# Reading an antibody interface: head-closure protein

The target is a head-closure protein from Bradyrhizobium.

Target sequence: MAINLDVLLQSPIFDFWAVDCTFVPLKSQPSASSYPGRGILNTYSTDVTALDGSLYSDQRTILDIRESEFAVLPMQNDHVIIPVDCNNVPKGEYQIVDAVSDGGGQTMLTIRKYETVI

Starting antibody, heavy-chain and light-chain variable domains: VH: EVQLVESGGGLVQPGGSLRLSCAASGFTLSNYAMSWVRQAPGKGLEWVSVIQDDGNTDYADSVKGRFTISRHNSKNTLYLQMNSLRAEDTAVYYCARTSPRGFVWGQGTTVTVSS VL: DIVMTQSPSFLSASVGDRVTITCRASQGNPHDLAWYQQKPGKAPKLLIYAGKYLLSGVPSRFSGSGSGTEFTLTISSLQPEDFATYYCQQRQGGYRWTFGQGTKLEIK

Co-folded model of the target and the binder:
């Protein structure tokens, strides 16, 4: 039995896990105002092999968004403001460093902390 | 330990020129948008100019054509070249690391334009 | 450009009072609004960003709210250290900003 990923990301599951945030469309819409949005925050670890054969852990913060909720999709170098600590992701301003669509209505935004204030 | 230290303020006659400097520490200045904001004596804050991380600049209409924002990346220093100064340019000038969330401010340097 | 108008320009209040400062923008943009506190001889200090979020380390007696073109900063119970001038700030898309004219809050 194959389950469509879009069905799993439909309103009840997405609504439960999504966190509210503010999207700052610096690249995608350079003259536009910031706007409210939401996504599912997760942190992932991947092992990276260095040239000497050693391993180290590379941490990634992913904000998963439903494409249908956006008139213009967020893209690399847009910012996102996360208003509260959530899922081991500290609140603050983040830069989108990568945006990858799954082809099924979801985009994975890789984000990194953008330090702006102390 | 983000710090911004402005310098280069002083007394100058109308029509004169002055260059302000802002030394940054605790971060790489060229990775961020940086602004100048000024405050005339007893008055409110006025945004003056920005230089973005990609090098693009913008100016408030009140200073456009007279002021030039720039930076020196290896010195980690922001500059404001002020030409054709007028009495209304008298203010404390703040350097700020600039983002959509908000500004991180220096302590300011005072410019007085007077005969 | 967005025009930001603060009211009142001047406010006299006592320790323990609840005060509200209003900022009106010519165009609505609550998600690009910030509030700053400035004491004499000092640089401004960020209190609230994106209209309602408190910066870490700012006392919980400060709060921000608003929608459309009207935004408020509320101090629920004034403390002696809260007497200062307060500014709203609006990002005008991209990398342009404008400030309100300020509200001076003085001890009665």
């Amino acid at each position: 039995m194959a389950i469509n990923l879009d069905v799993l990301l439909q309103s009840p599951i997405f609504d439960f896990w999504a966190v509210d945030c503010t999207f700052v469309p610096l690249k995608s819409q350079p003259s536009a105002s910031s706007y409210p949005g939401r996504g599912i925050l997760n942190t992932y670890s991947t092992d990276v092999t260095a040239l000497d054969g050693s391993l180290y852990s590379d941490q990634r913060t992913i904000l998963d968004i439903r494409e249908s909720e956006f008139a213009v999709l967020p893209m690399q170098n847009d910012h996102v403001i996360i208003p509260v600590d959530c899922n081991n992701v500290p609140k603050g301003e983040y830069q989108i460093v990568d945006a990858v669509s799954d082809g099924g209505g979801q985009t994975m935004l890789t984000i990194r902390k953008y330090e702006t204030v102390i | 330990e983000v710090q911004l230290v402005e310098s280069g303020g002083g007394l100058v006659q109308p029509g004169g020129s002055l260059r302000l400097s802002c030394a940054a520490s605790g971060f790489t200045l060229s990775n961020y948008a940086m602004s100048w904001v000024r405050q005339a004596p007893g008055k409110g804050l006025e945004w003056v100019s920005v230089i973005q991380d990609d090098g693009n600049t913008d100016y408030a209409d009140s200073v456009k054509g007279r002021f030039t924002i720039s930076r020196h990346n290896s010195k980690n220093t922001l500059y404001l070249q002020m030409n054709s100064l007028r009495a209304e340019d008298t203010a404390v000038y703040y350097c700020a690391r600039t983002s959509p969330r908000g500004f991180v401010w220096g302590q300011g340097t005072t410019v007085t334009v007077s005969s | 450009d967005i025009v930001m108008t603060q009211s009142p320009s001047f406010l006299s209040a006592s320790v323990g009072d609840r005060v509200t400062i209003t900022c009106r923008a010519s165009q609505g943009n609550p998600h690009d609004l910030a509030w700053y506190q400035q004491k004499p001889g000092k640089a401004p200090k960020l209190l609230i960003y994106a209209g309602k979020y408190l910066l870490s380390g700012v006392p919980s007696r400060f709060s921000g709210s608003g929608s459309g073109t009207e935004f408020t900063l509320t101090i629920s119970s004034l403390q002696p250290e809260d007497f200062a001038t307060y500014y709203c700030q609006q990002r005008q898309g991209g990398y342009r900003w404008t400030f309100g004219q300020g509200t001076k809050l003085e001890i009665k």

Nothing here is measured: the structures are computed, and each verdict on binding rests on how a structure prediction model judged the interface (residues are numbered straight along each chain).

## Heavy-chain Tyr32 to Asn and Arg97 to Gln; light-chain Leu55 to Gly and Arg91 to Thr

The first candidate puts asparagine in place of heavy-chain Tyr32 (first CDR loop), glutamine in place of heavy-chain Arg97 (third loop), glycine in place of light-chain Leu55 (second loop) and threonine in place of light-chain Arg91 (third loop). Tyr32 rests against the target's Tyr114, Arg97 hydrogen-bonds to the backbone of Glu115, Leu55 touches Val117, and Arg91 hydrogen-bonds to Ser34. What happens to binding?

Prediction: affinity falls by a large margin, and the model no longer settles on a clear arrangement. Glycine leaves no side chain to meet the target's Val117, which may contribute, but four mutations came together and none can be blamed alone.

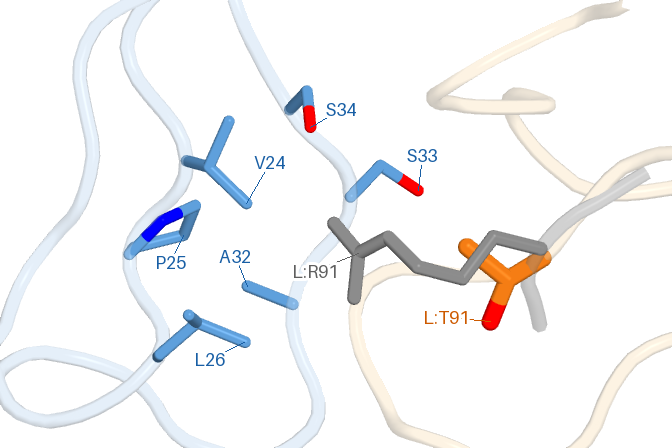
Light-chain threonine in place of Arg91, laid onto the earlier pose near the target's Leu26, Ser33 and Ser34; old side chain gray, new one orange, target residues blue. These views use one predicted model apiece and draw its polar contacts as dashes; a bond that most other predictions lack is treated as absent in the text.

## Heavy-chain Phe103 to Tyr; light-chain Gly93 to Ala

Both mutations sit in third CDR loops, where contact is slight: heavy-chain Phe103 grazes the target's Val117, and light-chain Gly93 skims Pro30, Ser31 and Ala32. Tyrosine and alanine replace them in the best design so far, still the starting one. Does so small a change matter?

Prediction: this candidate binds much worse, with no reliable placement of the antibody. Each mutation adds a few atoms, so crowding is possible, but the contacts don't really explain so large a drop.

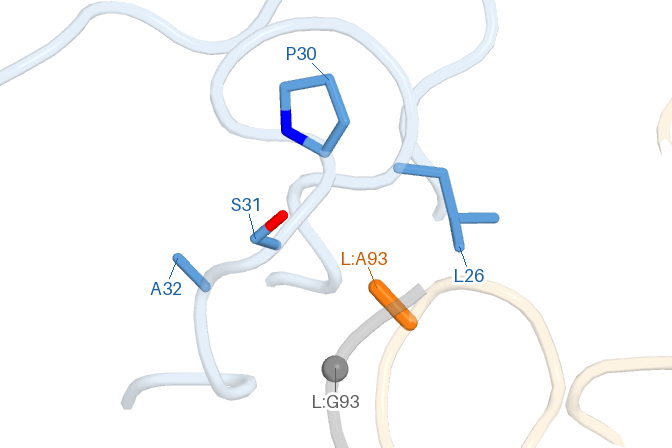
Light-chain alanine in place of Gly93, laid onto the earlier pose beside the target's Pro30, Ser31 and Ala32.

## Heavy-chain Arg101 to Phe; light-chain Asn29 to Thr, Tyr53 to Phe and Gly94 to Trp

Heavy-chain Arg101 lies against the target's Glu93 and hydrogen-bonds to it through its own backbone. Light-chain Asn29 hydrogen-bonds to Ser33, Tyr53 covers Pro83, and Gly94 pairs backbone to backbone with Pro30. Phenylalanine, threonine, phenylalanine and tryptophan replace them, in that order. Is the starting design improved?

Prediction: no, binding is strongly reduced and the pose is lost. Tryptophan is very bulky for a spot where glycine's backbone lies close to the target, a plausible cause that this mixed candidate can't isolate.

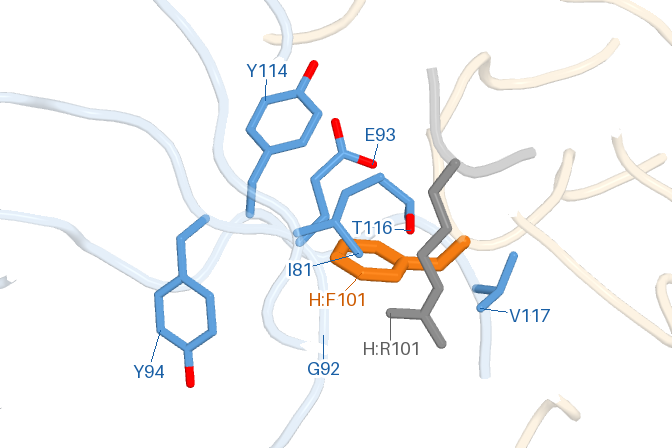
Heavy-chain phenylalanine in place of Arg101, laid onto the earlier pose near the target's Ile81, Glu93 and Tyr114.

## Heavy-chain Arg97 to Pro; light-chain Asp32 to Lys, Leu54 to Phe and Leu55 to Phe

Light-chain Asp32, in the first CDR loop, hydrogen-bonds to both the side chain and the backbone of the target's Ser34. Lysine replaces it. Proline takes the place of heavy-chain Arg97, which bonds to the backbone of Glu115, and phenylalanine replaces both light-chain Leu54, lightly touching Lys91, and Leu55, resting on Val117. How does the candidate compare with the starting design?

Prediction: far worse, again without a dependable pose. Lysine reverses aspartate's charge and is longer, which probably disturbs the bonds to Ser34, though the other three mutations may share the blame.

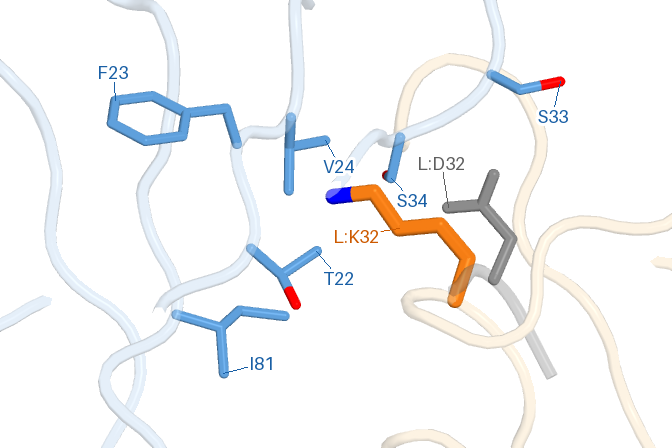
Light-chain lysine in place of Asp32, laid onto the earlier pose near the target's Ser33, Ser34 and Ile81.

## Heavy-chain Pro100 to Arg; light-chain Tyr95 to Met

Heavy-chain Pro100 touches the target's Val24, Leu26 and Glu93; light-chain Tyr95 also meets Leu26. Both are in third CDR loops. Arginine and methionine replace them in the starting design. Could arginine profit from Glu93's opposite charge?

Prediction: affinity falls sharply, and the model can't place the pair with confidence. A likely reason is that arginine brings charge beside the hydrophobic Val24 and Leu26, but the methionine came with it.

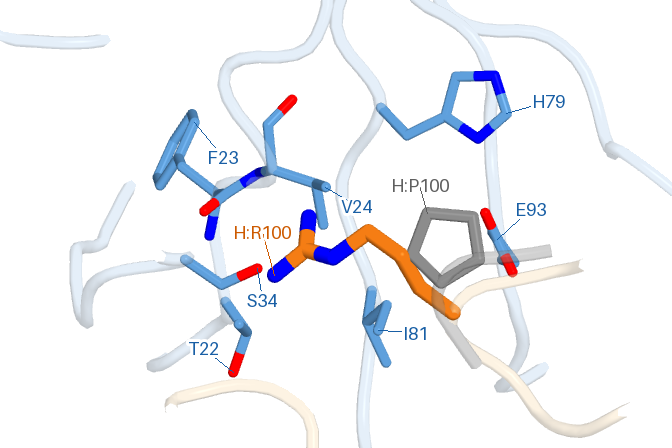
Heavy-chain arginine in place of Pro100, laid onto the earlier pose among the target's Val24, Ile81 and Glu93.

## Heavy-chain Tyr32 to Gln; light-chain Ser56 to Asn

Glutamine replaces heavy-chain Tyr32, which lies on the target's Tyr114, and asparagine replaces light-chain Ser56, a second-loop residue just brushing Lys91. What do two amide side chains do for the starting design?

Prediction: binding is improved, and both mutations are carried forward. Gln32 keeps its contact with Tyr114 and hydrogen-bonds to both its side chain and its backbone, while Asn56 gains a hydrogen bond to Lys91. Heavy-chain Val2 loses its contact with Ile118. The new polar bonds probably help, but the gain can't be divided between the two.

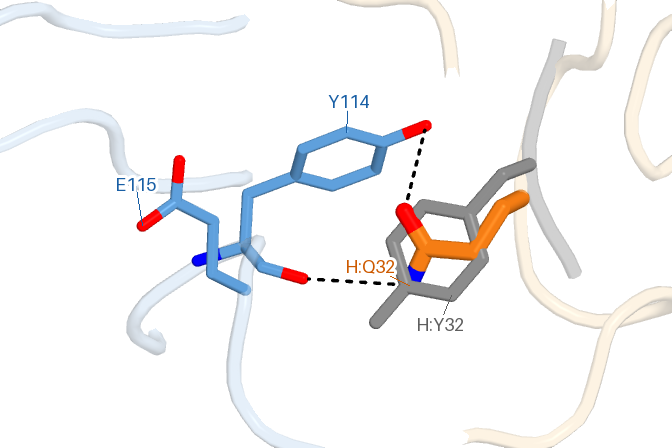
Heavy-chain glutamine in place of Tyr32, near the target's Tyr114 and Glu115.

## Light-chain Tyr95 to Arg

The best design so far now holds heavy-chain Gln32 and light-chain Asn56. One mutation is made to it: arginine in place of light-chain Tyr95, whose ring sits against the target's Leu26. Will a long, charged chain serve as well?

Prediction: it is much worse, with no trustworthy pose left. As the only change, this one carries the whole loss. Arginine probably fails because it swaps an aromatic ring for a charge beside hydrophobic Leu26.

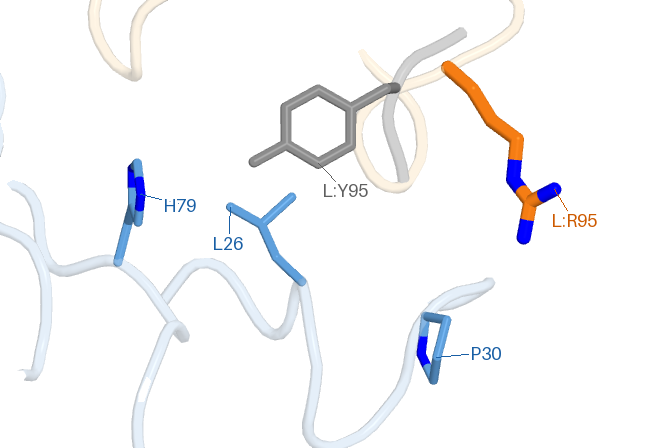
Light-chain arginine in place of Tyr95, laid onto the earlier pose near the target's Leu26, Pro30 and His79.

## Heavy-chain Phe27 to Ile, Gln32 to Val, Ser99 to Asn and Pro100 to Arg

All four mutations are in the heavy chain. Phe27 touches the target's Val117; Gln32 bonds to Tyr114; Ser99 hydrogen-bonds to Glu93 and touches Tyr114; Pro100 meets Val24, Leu26 and Glu93. Isoleucine, valine, asparagine and arginine replace them. Does the best design so far gain or lose?

Prediction: it loses heavily, and the interface can't be modelled with confidence. Valine's side chain can't form glutamine's hydrogen bonds to Tyr114, one likely factor among four that remain tangled together.

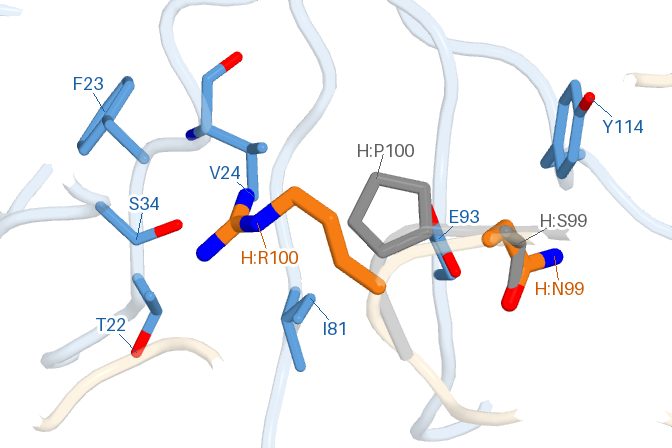
Heavy-chain arginine in place of Pro100 and asparagine in place of Ser99, laid onto the earlier pose near the target's Val24, Glu93 and Tyr114.

## Light-chain Arg91 to Tyr

Light-chain Arg91, in the third CDR loop, hydrogen-bonds to the target's Ser34. Tyrosine alone replaces it in the best design so far. Tyrosine can hydrogen-bond too, so is it an adequate substitute?

Prediction: no, affinity drops a long way and the pose becomes uncertain. Here the loss belongs to position 91. Tyrosine lacks arginine's charge and flexible length, which may be what this spot needs.

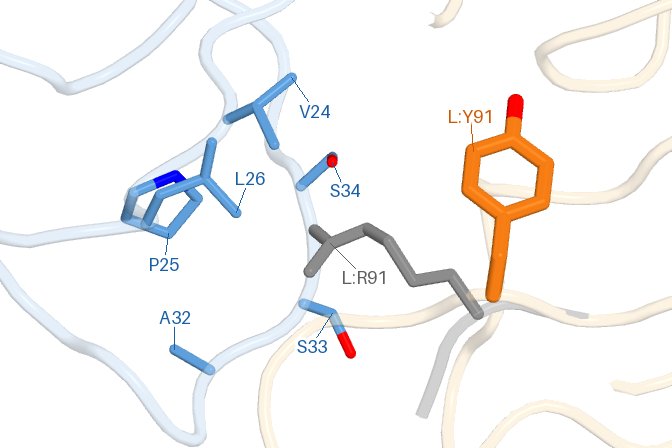
Light-chain tyrosine in place of Arg91, laid onto the earlier pose near the target's Leu26, Ser33 and Ser34.

## Heavy-chain Phe27 to Trp; light-chain Asp32 to Gln, Tyr53 to Val and Arg91 to Leu

Tryptophan replaces heavy-chain Phe27, which touches the target's Val117. In the light chain, glutamine replaces Asp32 and leucine replaces Arg91, both hydrogen-bonded to Ser34, while valine replaces Tyr53, which covers Pro83. How does the best design so far respond?

Prediction: binding is greatly reduced, with no stable solution. Leucine's side chain can't hydrogen-bond to Ser34 as arginine's does, which probably hurts; the other three contributions are unknown.

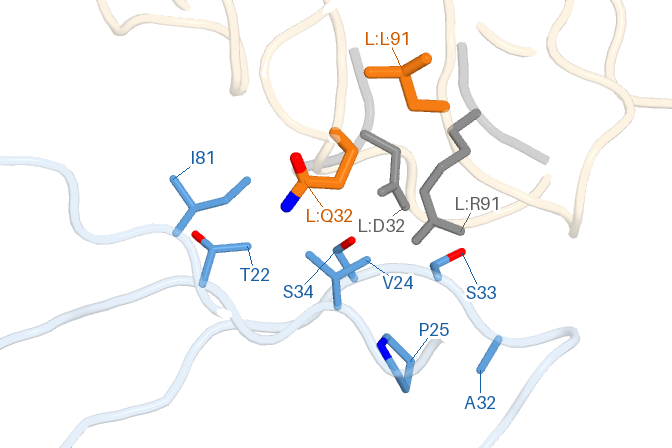
Light-chain leucine in place of Arg91 and glutamine in place of Asp32, laid onto the earlier pose near the target's Ser33, Ser34 and Ile81.

## Light-chain Arg91 to Ser

Serine alone now replaces light-chain Arg91, the partner of the target's Ser34, in the best design so far. Serine is small, polar and able to hydrogen-bond. Is that enough?

Prediction: the candidate binds far worse, and its pose can't be trusted. Serine is much shorter than arginine, so it probably can't reach Ser34 in the same way.

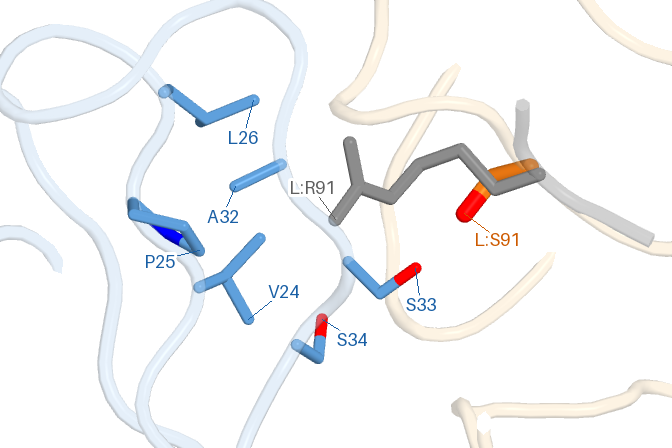
Light-chain serine in place of Arg91, laid onto the earlier pose near the target's Pro25, Ser33 and Ser34.

## Light-chain Tyr49 to Leu and Gly93 to Asp

Light-chain Tyr49, a framework residue, lies on the target's Ile81; Gly93 lightly touches Pro30, Ser31 and Ala32. Leucine and aspartate replace them in the best design so far. Leucine stays hydrophobic, so is contact with Ile81 enough?

Prediction: affinity falls steeply, with no convincing pose. Aspartate, like the alanine tried earlier, adds a side chain where glycine has none, and room may be short there. Neither candidate tests Gly93 alone.

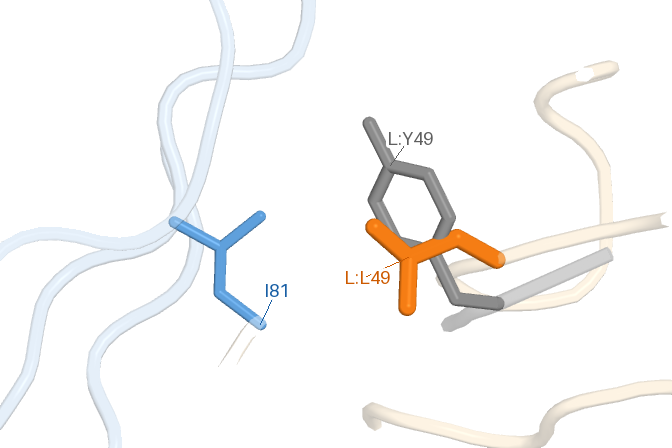
Light-chain leucine in place of Tyr49, laid onto the earlier pose beside the target's Ile81.

## Heavy-chain Arg101 to Ile

In the best design so far, heavy-chain Arg101 forms a salt bridge with the target's Glu115, touches Glu93 and hydrogen-bonds to it through its backbone. Isoleucine alone replaces it. Can a hydrophobic residue make up for the lost charge?

Prediction: yes, it binds better, and Ile101 is carried forward. The salt bridge and backbone bond go, but Ile101 touches Ile81, Glu93 and Ile118. Nearby, heavy-chain Val104 and light-chain Leu46 reach Val117, while light-chain Tyr49 shifts from Ile81 to Ile118. Hydrophobic contact probably outweighs the lost polar bonds.

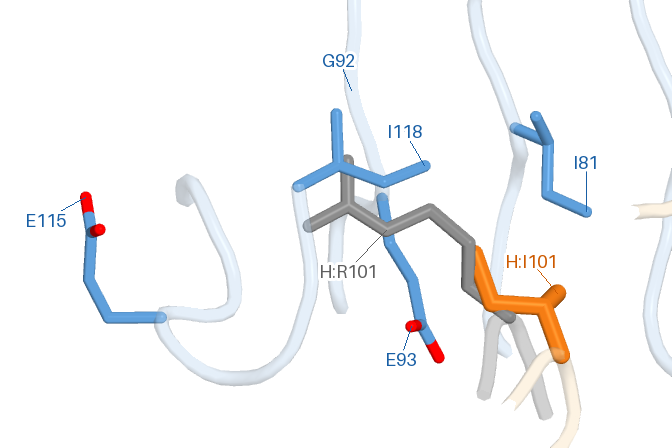
Heavy-chain isoleucine in place of Arg101, near the target's Ile81, Glu93, Glu115 and Ile118.

## Heavy-chain Asn31 to Asp, Gln32 to Tyr, Arg97 to Lys and Pro100 to Phe

Aspartate replaces heavy-chain Asn31, which grazes the target's Tyr114. Tyrosine returns in place of Gln32, whose contacts with Tyr114, Glu115 and Thr116 are now slight. Lysine replaces Arg97, bonded to the backbone of Glu115, and phenylalanine replaces Pro100, set among Val24, Leu26, His79 and Glu93. What is the combined effect?

Prediction: binding is improved over the best design so far, and all four mutations are kept. Tyr32 contacts Tyr114 and hydrogen-bonds to its backbone; Lys97 forms a salt bridge with Glu115; Phe100 keeps its predecessor's neighbors and adds a backbone hydrogen bond to Glu93. Asp31 changes little by contact. The pairing of opposite charges at Glu115 may help, but the credit is shared.

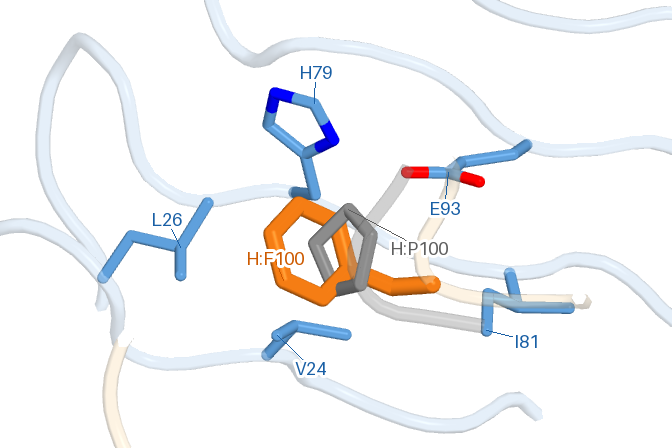
Heavy-chain phenylalanine in place of Pro100, among the target's Val24, Leu26, His79 and Glu93.

## Heavy-chain Asp31 to Gln, Ser99 to Gly, Phe100 to Trp and Ile101 to Leu

Glutamine replaces heavy-chain Asp31, near the target's Tyr114; glycine replaces Ser99, hydrogen-bonded to Glu93 and touching Glu115; tryptophan replaces Phe100; and leucine replaces Ile101, which meets Ile81, Gly92 and Glu93. Does the best design so far gain from a larger ring at position 100?

Prediction: the candidate is much worse. Leu101 keeps its predecessor's contacts, but Trp100 trades Leu26 and His79 for Ser34 and Ile81, Gln31 loses touch with the target, and light-chain Asn56 loses its contacts with Ile118. Glycine can't replace serine's side-chain bond to Glu93, a probable part of the loss, though not a proven one.

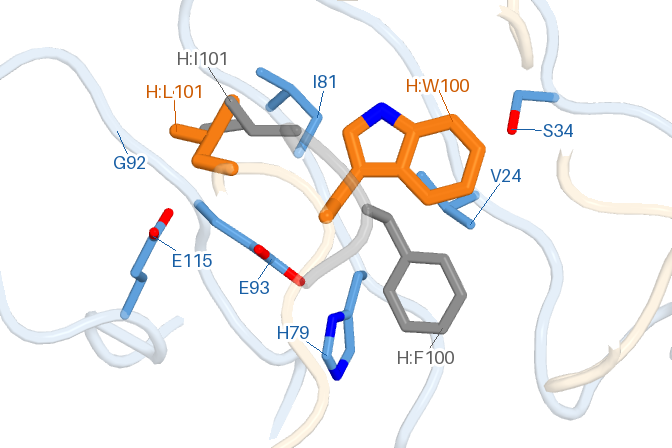
Heavy-chain tryptophan in place of Phe100 and leucine in place of Ile101, near the target's Ser34, Ile81 and Glu93.

## The best design overall

The overall best is the candidate that brought in Asp31, Tyr32, Lys97 and Phe100. With Ile101 and light-chain Asn56 carried along, it is predicted to bind far better than the starting antibody.

Final design, heavy-chain and light-chain variable domains: VH: EVQLVESGGGLVQPGGSLRLSCAASGFTLSDYAMSWVRQAPGKGLEWVSVIQDDGNTDYADSVKGRFTISRHNSKNTLYLQMNSLRAEDTAVYYCAKTSFIGFVWGQGTTVTVSS VL: DIVMTQSPSFLSASVGDRVTITCRASQGNPHDLAWYQQKPGKAPKLLIYAGKYLLNGVPSRFSGSGSGTEFTLTISSLQPEDFATYYCQQRQGGYRWTFGQGTKLEIK

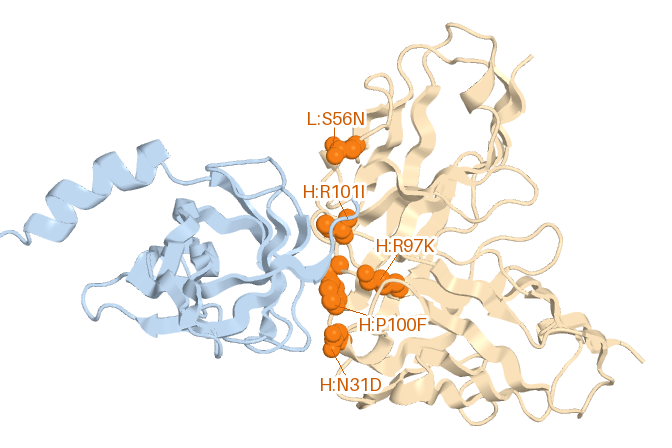
The whole final complex, target in pale blue and antibody in pale orange, with side chains that differ from the start as orange spheres.

## What this target wants from a binder

The predictions favor keeping light-chain Arg91 opposite the target's Ser34: tyrosine and serine each fail alone, and threonine and leucine fail in company. They also favor an aromatic residue at light-chain 95, against Leu26; arginine fails there alone. Asp32, also bonded to Ser34, looks worth keeping, though its replacements were never tested singly.

In the heavy chain, isoleucine at 101 suits the hydrophobic patch around Ile81, the clearest single gain. Phenylalanine at 100, lysine at 97 facing Glu115, and light-chain asparagine at 56 near Lys91 all arrived in improved groups, so their individual worth is unsettled. Position 32 accepts tyrosine or glutamine, both able to bond with Tyr114. Ser99, bonded to Glu93, is best left alone on present evidence.

What to avoid, as far as the predictions go, is charge beside Leu26, short or uncharged stand-ins for Arg91, and, more tentatively, added side chains at light-chain Gly93 and Gly94.